# Fitting a minibinder to a strand of a minor tail protein

An exposed β-strand poses an awkward chemical problem. Its backbone offers hydrogen bonds to almost any well-aligned partner, so recognition must also involve the surrounding side chains. On this minor tail protein, those were a mixture of oily, polar and positively charged groups, and the partner was a 70-residue minibinder.

Target sequence: MTEYAGLYTPVNFVDPPTPSGLPEDLTPVGYITHDERGFITGSMFCQPRCVESNAMGRLYLRHDNYSASKALWYVQGGALVARPMLPYTLRENVLVGVPQGATLRIEGVEYTADGTDIELSFSHSGTFIVEVDPFPYQAFEVEVEYEAPTQS

Starting binder: RRLEADPDGRTIRLTDADGNVVVFGEPAEDDEDGDPVIVAFDPNGEVLSRQKVTEDIFREKVAAYLRLLQ

Here is the predicted structure of the unmutated complex.
């Protein structure tokens, strides 16, 4: 009995399909799982006959570099593509070049960019870390030194 | 079928009627993404499959497997 039961099938404990008899069908291979934008949500190393059951309706790509980091890679057009670096500029407290829809996180609070220049203001003076995730560009951080206006 | 959890709740083991084991576990130390893993073993301890998934998918898969034990 060489058939592998539905242990790879998280929602279905059914027998796998009858093997094709080909060695490739029984040899585990790598898959990247991803969402509709191409953001990498995981990887699977499993027999090809088990991939649909384990994907649970998610998108996937068979790929030898299935361990590719979601920080550096994404899926586009059925291929693994490097996430480009965003050509942003920081002018004092103004962040320029951040596309609409990018996520910013500042002191644990999330914001969504609208595509315009981002003027960063704070309630007090200090050095602040602004985390930016402009998918499909690579995520980055910037340090902003901010001097708050003197209260009257 | 048999469910075992690590005392600190970080690892879940499921054993099916054929003796296969699925382990829901912590991220690999060398994984840059820091995503949790799911590893399936046959009765002899041989690895049948390995998955790495984002935290939200991990929770979904744990819940799905627990429902199958009902």
């Amino acid at each position: 009995m060489t058939e592998y039961a539905g242990l790879y099938t998280p929602v279905n404990f059914v027998d796998p399909p009858t093997p094709s008899g080909l060695p490739e069908d029984l040899t585990p291979v790598g898959y990247i799982t991803h969402d509709e934008r191409g953001f990498i949500t995981g990887s699977m190393f499993c027999q090809p006959r088990c991939v649909e059951s384990n994907a649970m309706g998610r998108l996937y790509l068979r790929h030898d570099n299935y361990s590719a980091s979601k920080a550096l890679w994404y899926v586009q057009g059925g291929a693994l593509v490097a996430r480009p670096m965003l050509p942003y500029t920081l002018r004092e407290n103004v962040l320029v070049g951040v596309p609409q829809g990018a996520t910013l996180r500042i002191e644990g609070v999330e914001y969504t960019a609208d595509g315009t220049d981002i003027e960063l203001s704070f309630s007090h003076s200090g050095t602040f870390i602004v985390e930016v995730d402009p998918f499909p560009y690579q995520a980055f951080e910037v340090e902003v030194e901010y001097e708050a206006p003197t209260q009257s | 079928r048999r469910l075992e959890a690590d005392p600190d709740g970080r690892t879940i083991r499921l054993t099916d009627a054929d003796g296969n084991v699925v382990v829901f576990g912590e991220p690999a130390e060398d994984d840059e993404d820091g995503d949790p893993v799911i590893v399936a073993f046959d009765p002899n301890g041989e690895v049948l499959s390995r998955q790495k998934v984002t935290e939200d998918i991990f929770r979904e898969k744990v819940a799905a497997y627990l429902r199958l034990l009902q």

All structures here were modelled, so every effect on binding is a prediction and not a measurement.

At the start, the binder's fourth strand and the following loop paired with target T41, S43 and F45. Binder D33 and D35 met target S69 and K70, while the binder's helix lay against target M56 and R58. Each trial made one or two swaps in the template, the best design so far, and swaps were carried forward only if they improved on it.

## Trial 1: R50->I and K52->H

R50->I with K52->H was strongly disfavored by the calculation. In the binder's fourth strand, R50 and K52 had formed backbone hydrogen bonds with target F45 and S43, respectively. With both long, positive side chains replaced, no reliable binding pose emerged, leaving no new contacts to interpret.

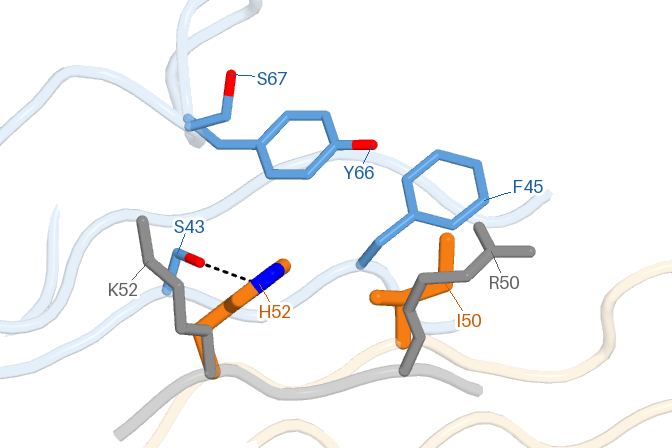
R50->I and K52->H near target S43, F45, Y66 and S67, with old side chains in gray, new ones in orange and target residues in blue. Only one of the repeated predictions is pictured each time, with dashes for its possible hydrogen bonds; the text counts only contacts that most of the models share.

## Trial 2: K52->H

On its own, K52->H underperformed in silico. Histidine kept the backbone bond to target S43, but the binder shifted, and its Y65 lost a hydrogen bond to the backbone of target L7. A stiff ring may have fitted beside the paired strands less comfortably than flexible lysine.

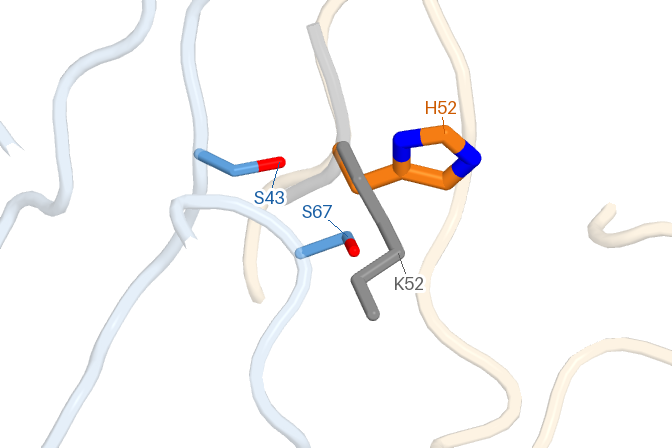
K52->H beside target S43 and S67.

## Trial 3: A40->I

The calculation favored A40->I, which entered the template. Alanine, in the binder's third strand, had made no lasting contact, whereas isoleucine reached target F13 and V14. The pose adjusted, and binder L14, D16 and V22 also settled against target F13. Burying that aromatic ring probably outweighed the loss of the bond between binder Y65 and target L7.

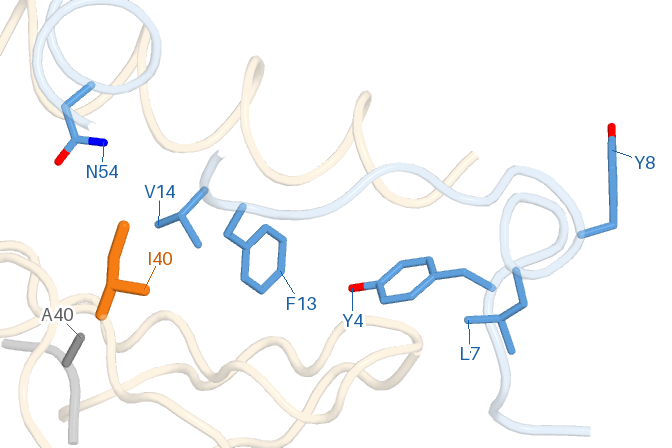
A40->I among target Y4, L7, Y8, F13, V14 and N54.

## Trial 4: K52->N and I57->W

Combining K52->N with I57->W underperformed badly in silico. Binder K52 had paired with target S43, and I57, in the helix, had rested on target T41 and R58. The variant could not be placed with confidence. Either the shorter strand residue or the bulky tryptophan could have been responsible.

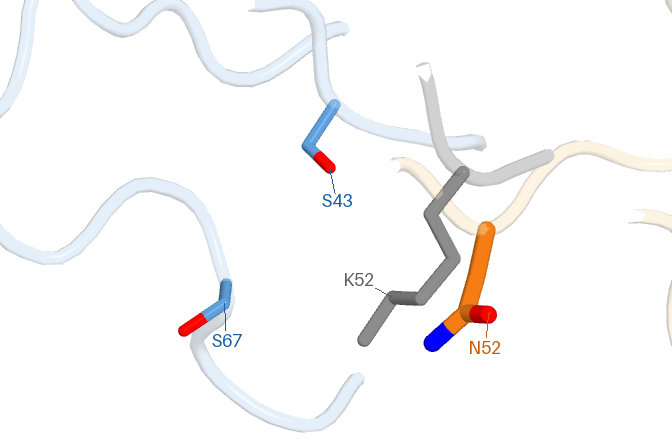
K52->N next to target S43 and S67.

## Trial 5: I40->S and L68->I

The pairing of I40->S and L68->I was disfavored by the calculation. Small, polar serine gave up isoleucine's hold on target F13 and V14. In the helix, L68 had nestled against target V11 and F13, but isoleucine only grazed target T9 and F13. The binder moved, and its L14 also left the ring. Both swaps thinned the same hydrophobic cluster, a plausible shared cost.

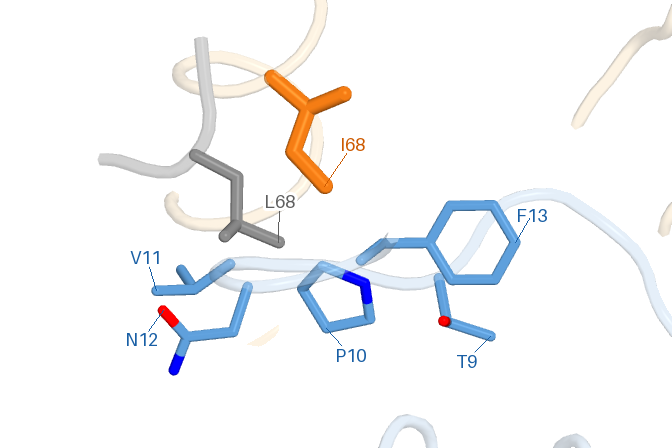
L68->I alongside target T9, P10, V11, N12 and F13.

## Trial 6: T54->I and I57->V

Together, T54->I and I57->V outperformed the template in silico, and both were kept. At binder loop position 54, isoleucine preserved threonine's backbone bond to target T41 and its packing against T41 and K70. Valine at binder 57 still touched target R58 but no longer T41. An oilier residue may have better covered the carbon portions of target T41 and K70, though neither swap could be credited separately.

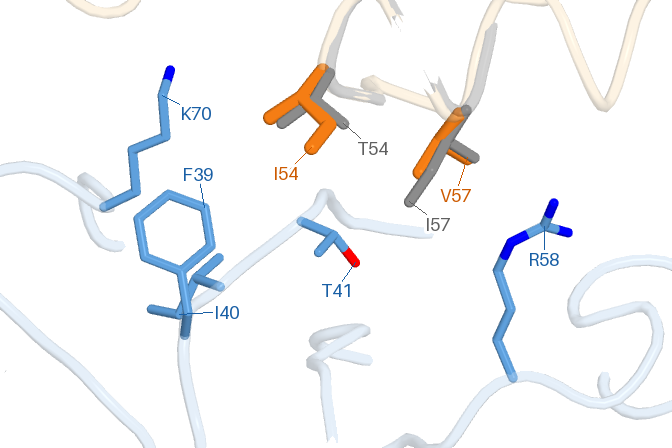
T54->I and I57->V with target F39, I40, T41, R58 and K70.

## Trial 7: A5->V and A64->Y

A5->V plus A64->Y underperformed in silico. Binder loop position 5 had no stable target contact before or after. In the helix, tyrosine leaned on target M56 as alanine had, and binder E60 joined it, but binder Y65 lost that contact. The larger ring may have displaced useful packing.

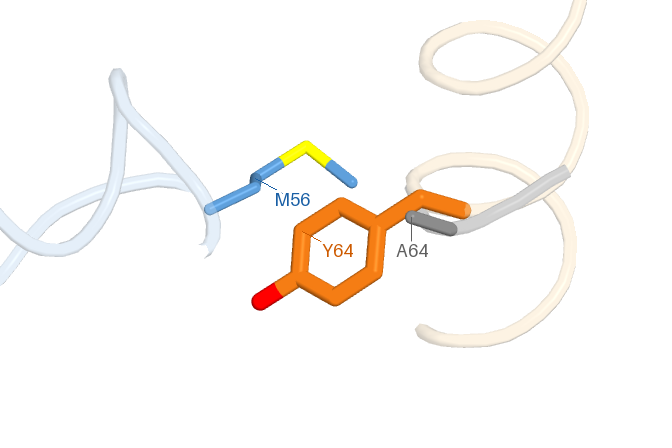
A64->Y against target M56.

## Trial 8: I40->V and L68->W

The calculation disfavored I40->V with L68->W. Both original residues had touched target F13. The shorter valine no longer reached it, and tryptophan lay against target Y4 and Y8 in an altered pose. Binder D16 and V22 also left F13, suggesting that the new aromatic contacts were poor compensation for the old cluster.

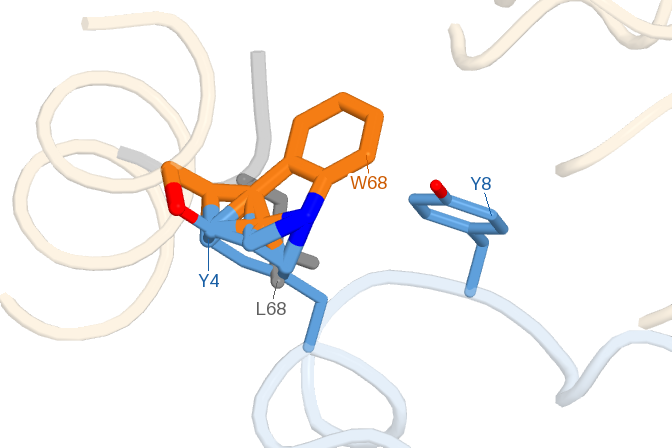
L68->W near target Y4 and Y8, with the old binder superimposed on the new pose.

## Trial 9: V57->I and Y65->V

V57->I and Y65->V together fell far short of the template in silico. Isoleucine regained target T41 while keeping R58. Binder Y65 had spanned target F13 and M56, whereas valine met only target L7. The pose shifted, and binder S49 lost its hydrogen bond to target N54. Removing the bridging ring was a plausible cause, but it was not tested alone.

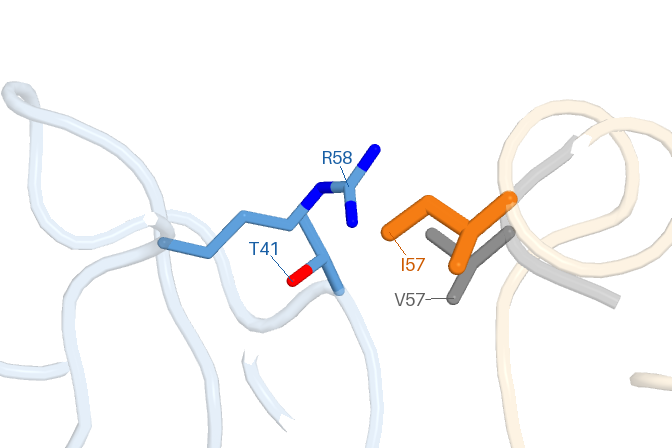
V57->I beside target T41 and R58.

## Trial 10: D33->L

D33->L was heavily disfavored by the calculation. This binder loop aspartate had packed against target S69 and K70, hydrogen bonding to the serine and to the lysine's backbone. Leucine, whose side chain cannot form such bonds, made no persistent contact. The site appeared to need a polar partner.

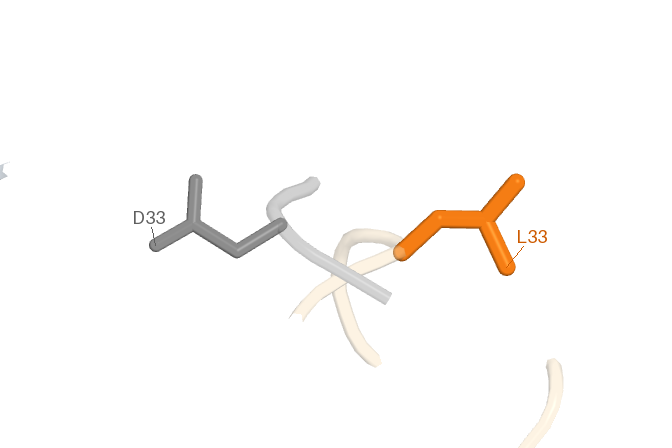
D33->L, with the old binder overlaid on the new pose and no target residue near enough to draw.

## Trial 11: R50->W and I54->L

R50->W with I54->L underperformed by a wide margin in silico. Leucine retained the contacts of binder position 54 and added target F39. Tryptophan, however, lost the backbone bond to target F45 and lay against target T9. As the binder moved, its A64 and Y65 came off target M56. Disrupted strand pairing seemed the likelier problem, although the swaps came together.

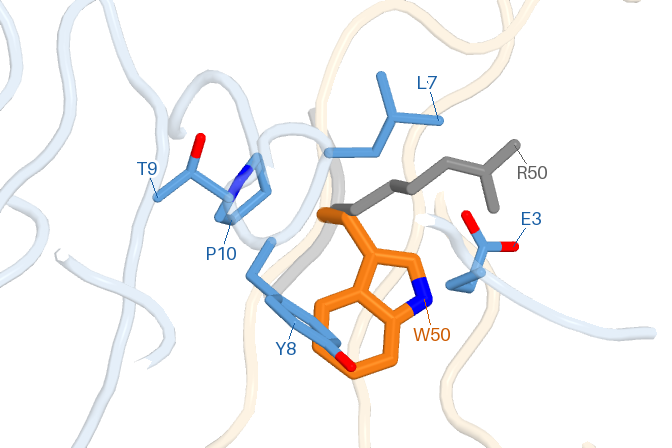
R50->W near target E3, L7, Y8, T9 and P10, with the old binder laid over the new pose.

## Trial 12: D16->L and Q51->S

The calculation strongly disfavored D16->L combined with Q51->S. In the binder's first strand, D16 had touched target N12 and F13 and hydrogen bonded to the F13 backbone; leucine kept none of this. Serine still met target M44 but lost glutamine's bond to target N54, probably for lack of reach. The pose changed, and binder V22 and I40 left target F13.

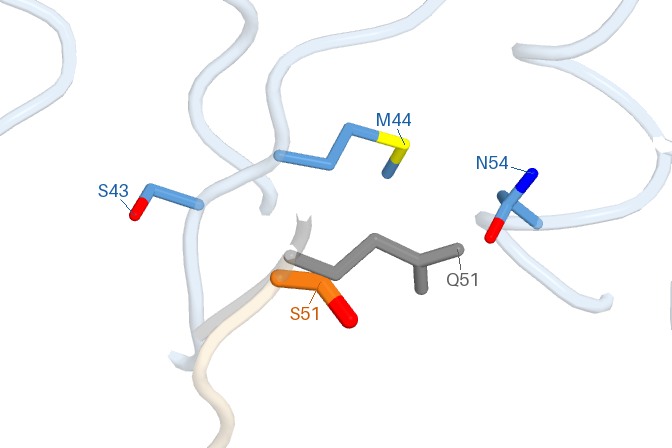
Q51->S among target S43, M44 and N54.

## Trial 13: D56->S

D56->S left the prediction essentially unchanged and was not kept. Neither residue at this binder helix position engaged the target consistently. Elsewhere, binder D18 gained a hydrogen bond to target N12 while binder I40 slipped off target F13, changes that may have offset each other.

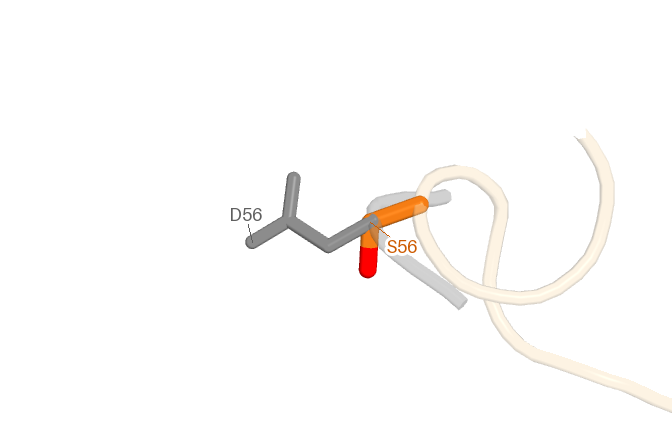
D56->S, with no target residue close enough to show.

## Trial 14: V57->I and L68->F

With V57->I and L68->F, the design underperformed sharply in silico. Isoleucine again added target T41 to its contact with R58, while phenylalanine traded leucine's partner, target F13, for target A5. In the shifted pose, binder D16, L48 and S49 lost contacts with target F13, V14 and N54, respectively. Position 68 may have needed leucine's shape, though the other swap could have contributed.

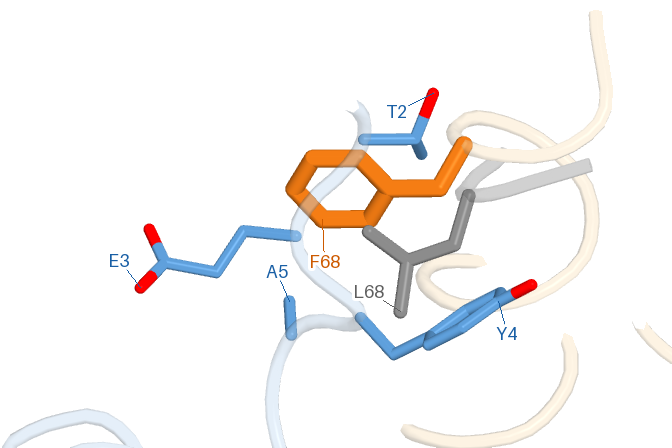
L68->F by target T2, E3, Y4 and A5, with the old binder superimposed on the new pose.

## Trial 15: R50->I

R50->I alone was strongly disfavored by the calculation. Isoleucine kept the backbone bond to target F45 and added packing against target V11 and F13. Yet the interface rearranged: binder D30 moved onto target F13, binder D16 and V22 left it, and binder D33 stopped packing against target K70. Arginine may have helped maintain the original arrangement in ways its backbone contact did not reveal.

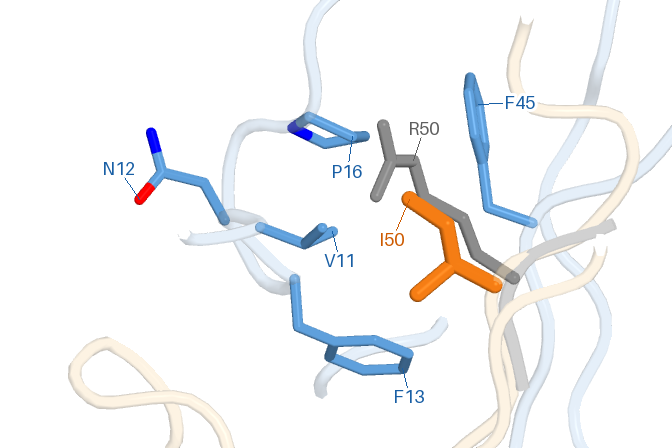
R50->I with target V11, N12, F13, P16 and F45, the old binder overlaid on the new pose.

## Trial 16: L69->V

L69->V performed about as well as the template in silico and was not adopted. Both side chains, near the end of the binder's helix, touched target F13. A smaller hydrophobic residue was apparently enough here.

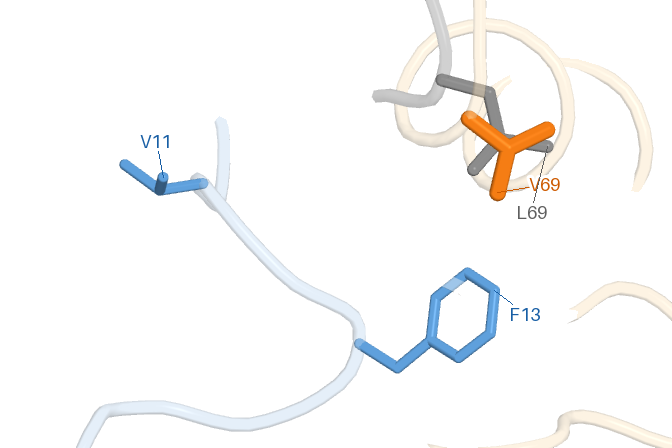
L69->V next to target V11 and F13.

## Trial 17: R50->E and V57->D

R50->E with V57->D underperformed severely in silico. Binder R50 had paired with target F45, and V57 had rested on target R58. An aspartate near that arginine might have offered a salt bridge, but no dependable pose was found, so the effects of the two new negative charges could not be separated.

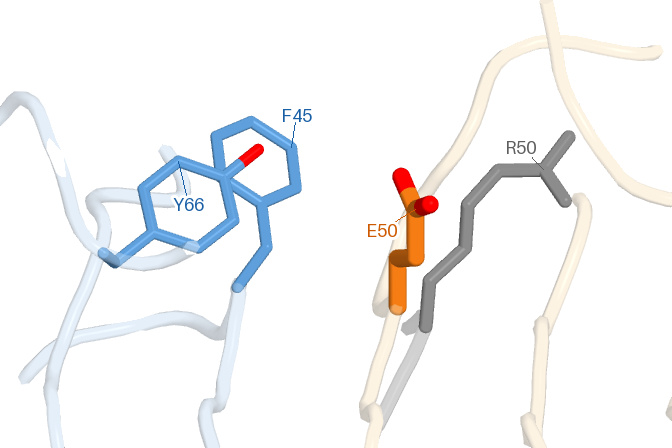
R50->E near target F45 and Y66.

## Trial 18: I40->F

The calculation disfavored I40->F. Phenylalanine kept isoleucine's contact with target F13 and also reached V14. However, binder A64 and Y65 lost target M56, and binder D33 no longer packed against target K70. The ring may have been too bulky for the rest of the interface to seat properly.

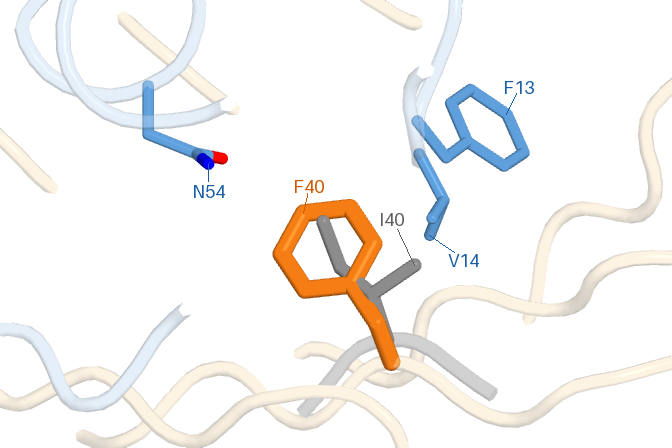
I40->F beside target F13, V14 and N54.

## The resulting design

The best design came from trial 6 and carried A40->I, T54->I and I57->V. It far outperformed the starting binder in silico, with a confidently predicted interface.

Final binder: RRLEADPDGRTIRLTDADGNVVVFGEPAEDDEDGDPVIVIFDPNGEVLSRQKVIEDVFREKVAAYLRLLQ

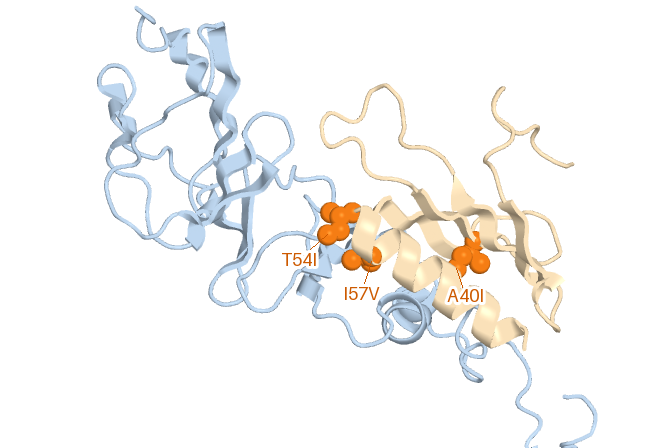
The whole final complex, with the target in pale blue, the binder in pale orange and side chains that differ from the start as orange spheres.

## What this target wants

The predictions favored backbone pairing with target F45, S43 and T41 through binder positions 50, 52 and 54. Side chains mattered even there: arginine was preferred at 50 and lysine at 52. Isoleucine at 54 was favored jointly with valine at 57.

They also favored a close hydrophobic fit around target F13, involving binder L14, V22, I40, Y65, L68 and L69. Isoleucine suited position 40 better than alanine or phenylalanine, while 69 tolerated valine. Designs retaining binder A64, Y65 and L68 fared better, although those positions were only changed alongside others.

Polar partners completed the modelled interface. Aspartate at binder 33, facing target S69 and K70, had the clearest support, and the bonds from binder D16 to target F13 and binder Q51 to target N54 were supported as a pair. Binder D35 and E60 formed salt bridges with target K70 and R58 but were never varied. The calculations argued against replacing hydrogen-bonding side chains with oily ones, and against adding bulk that gained a local contact while unseating others.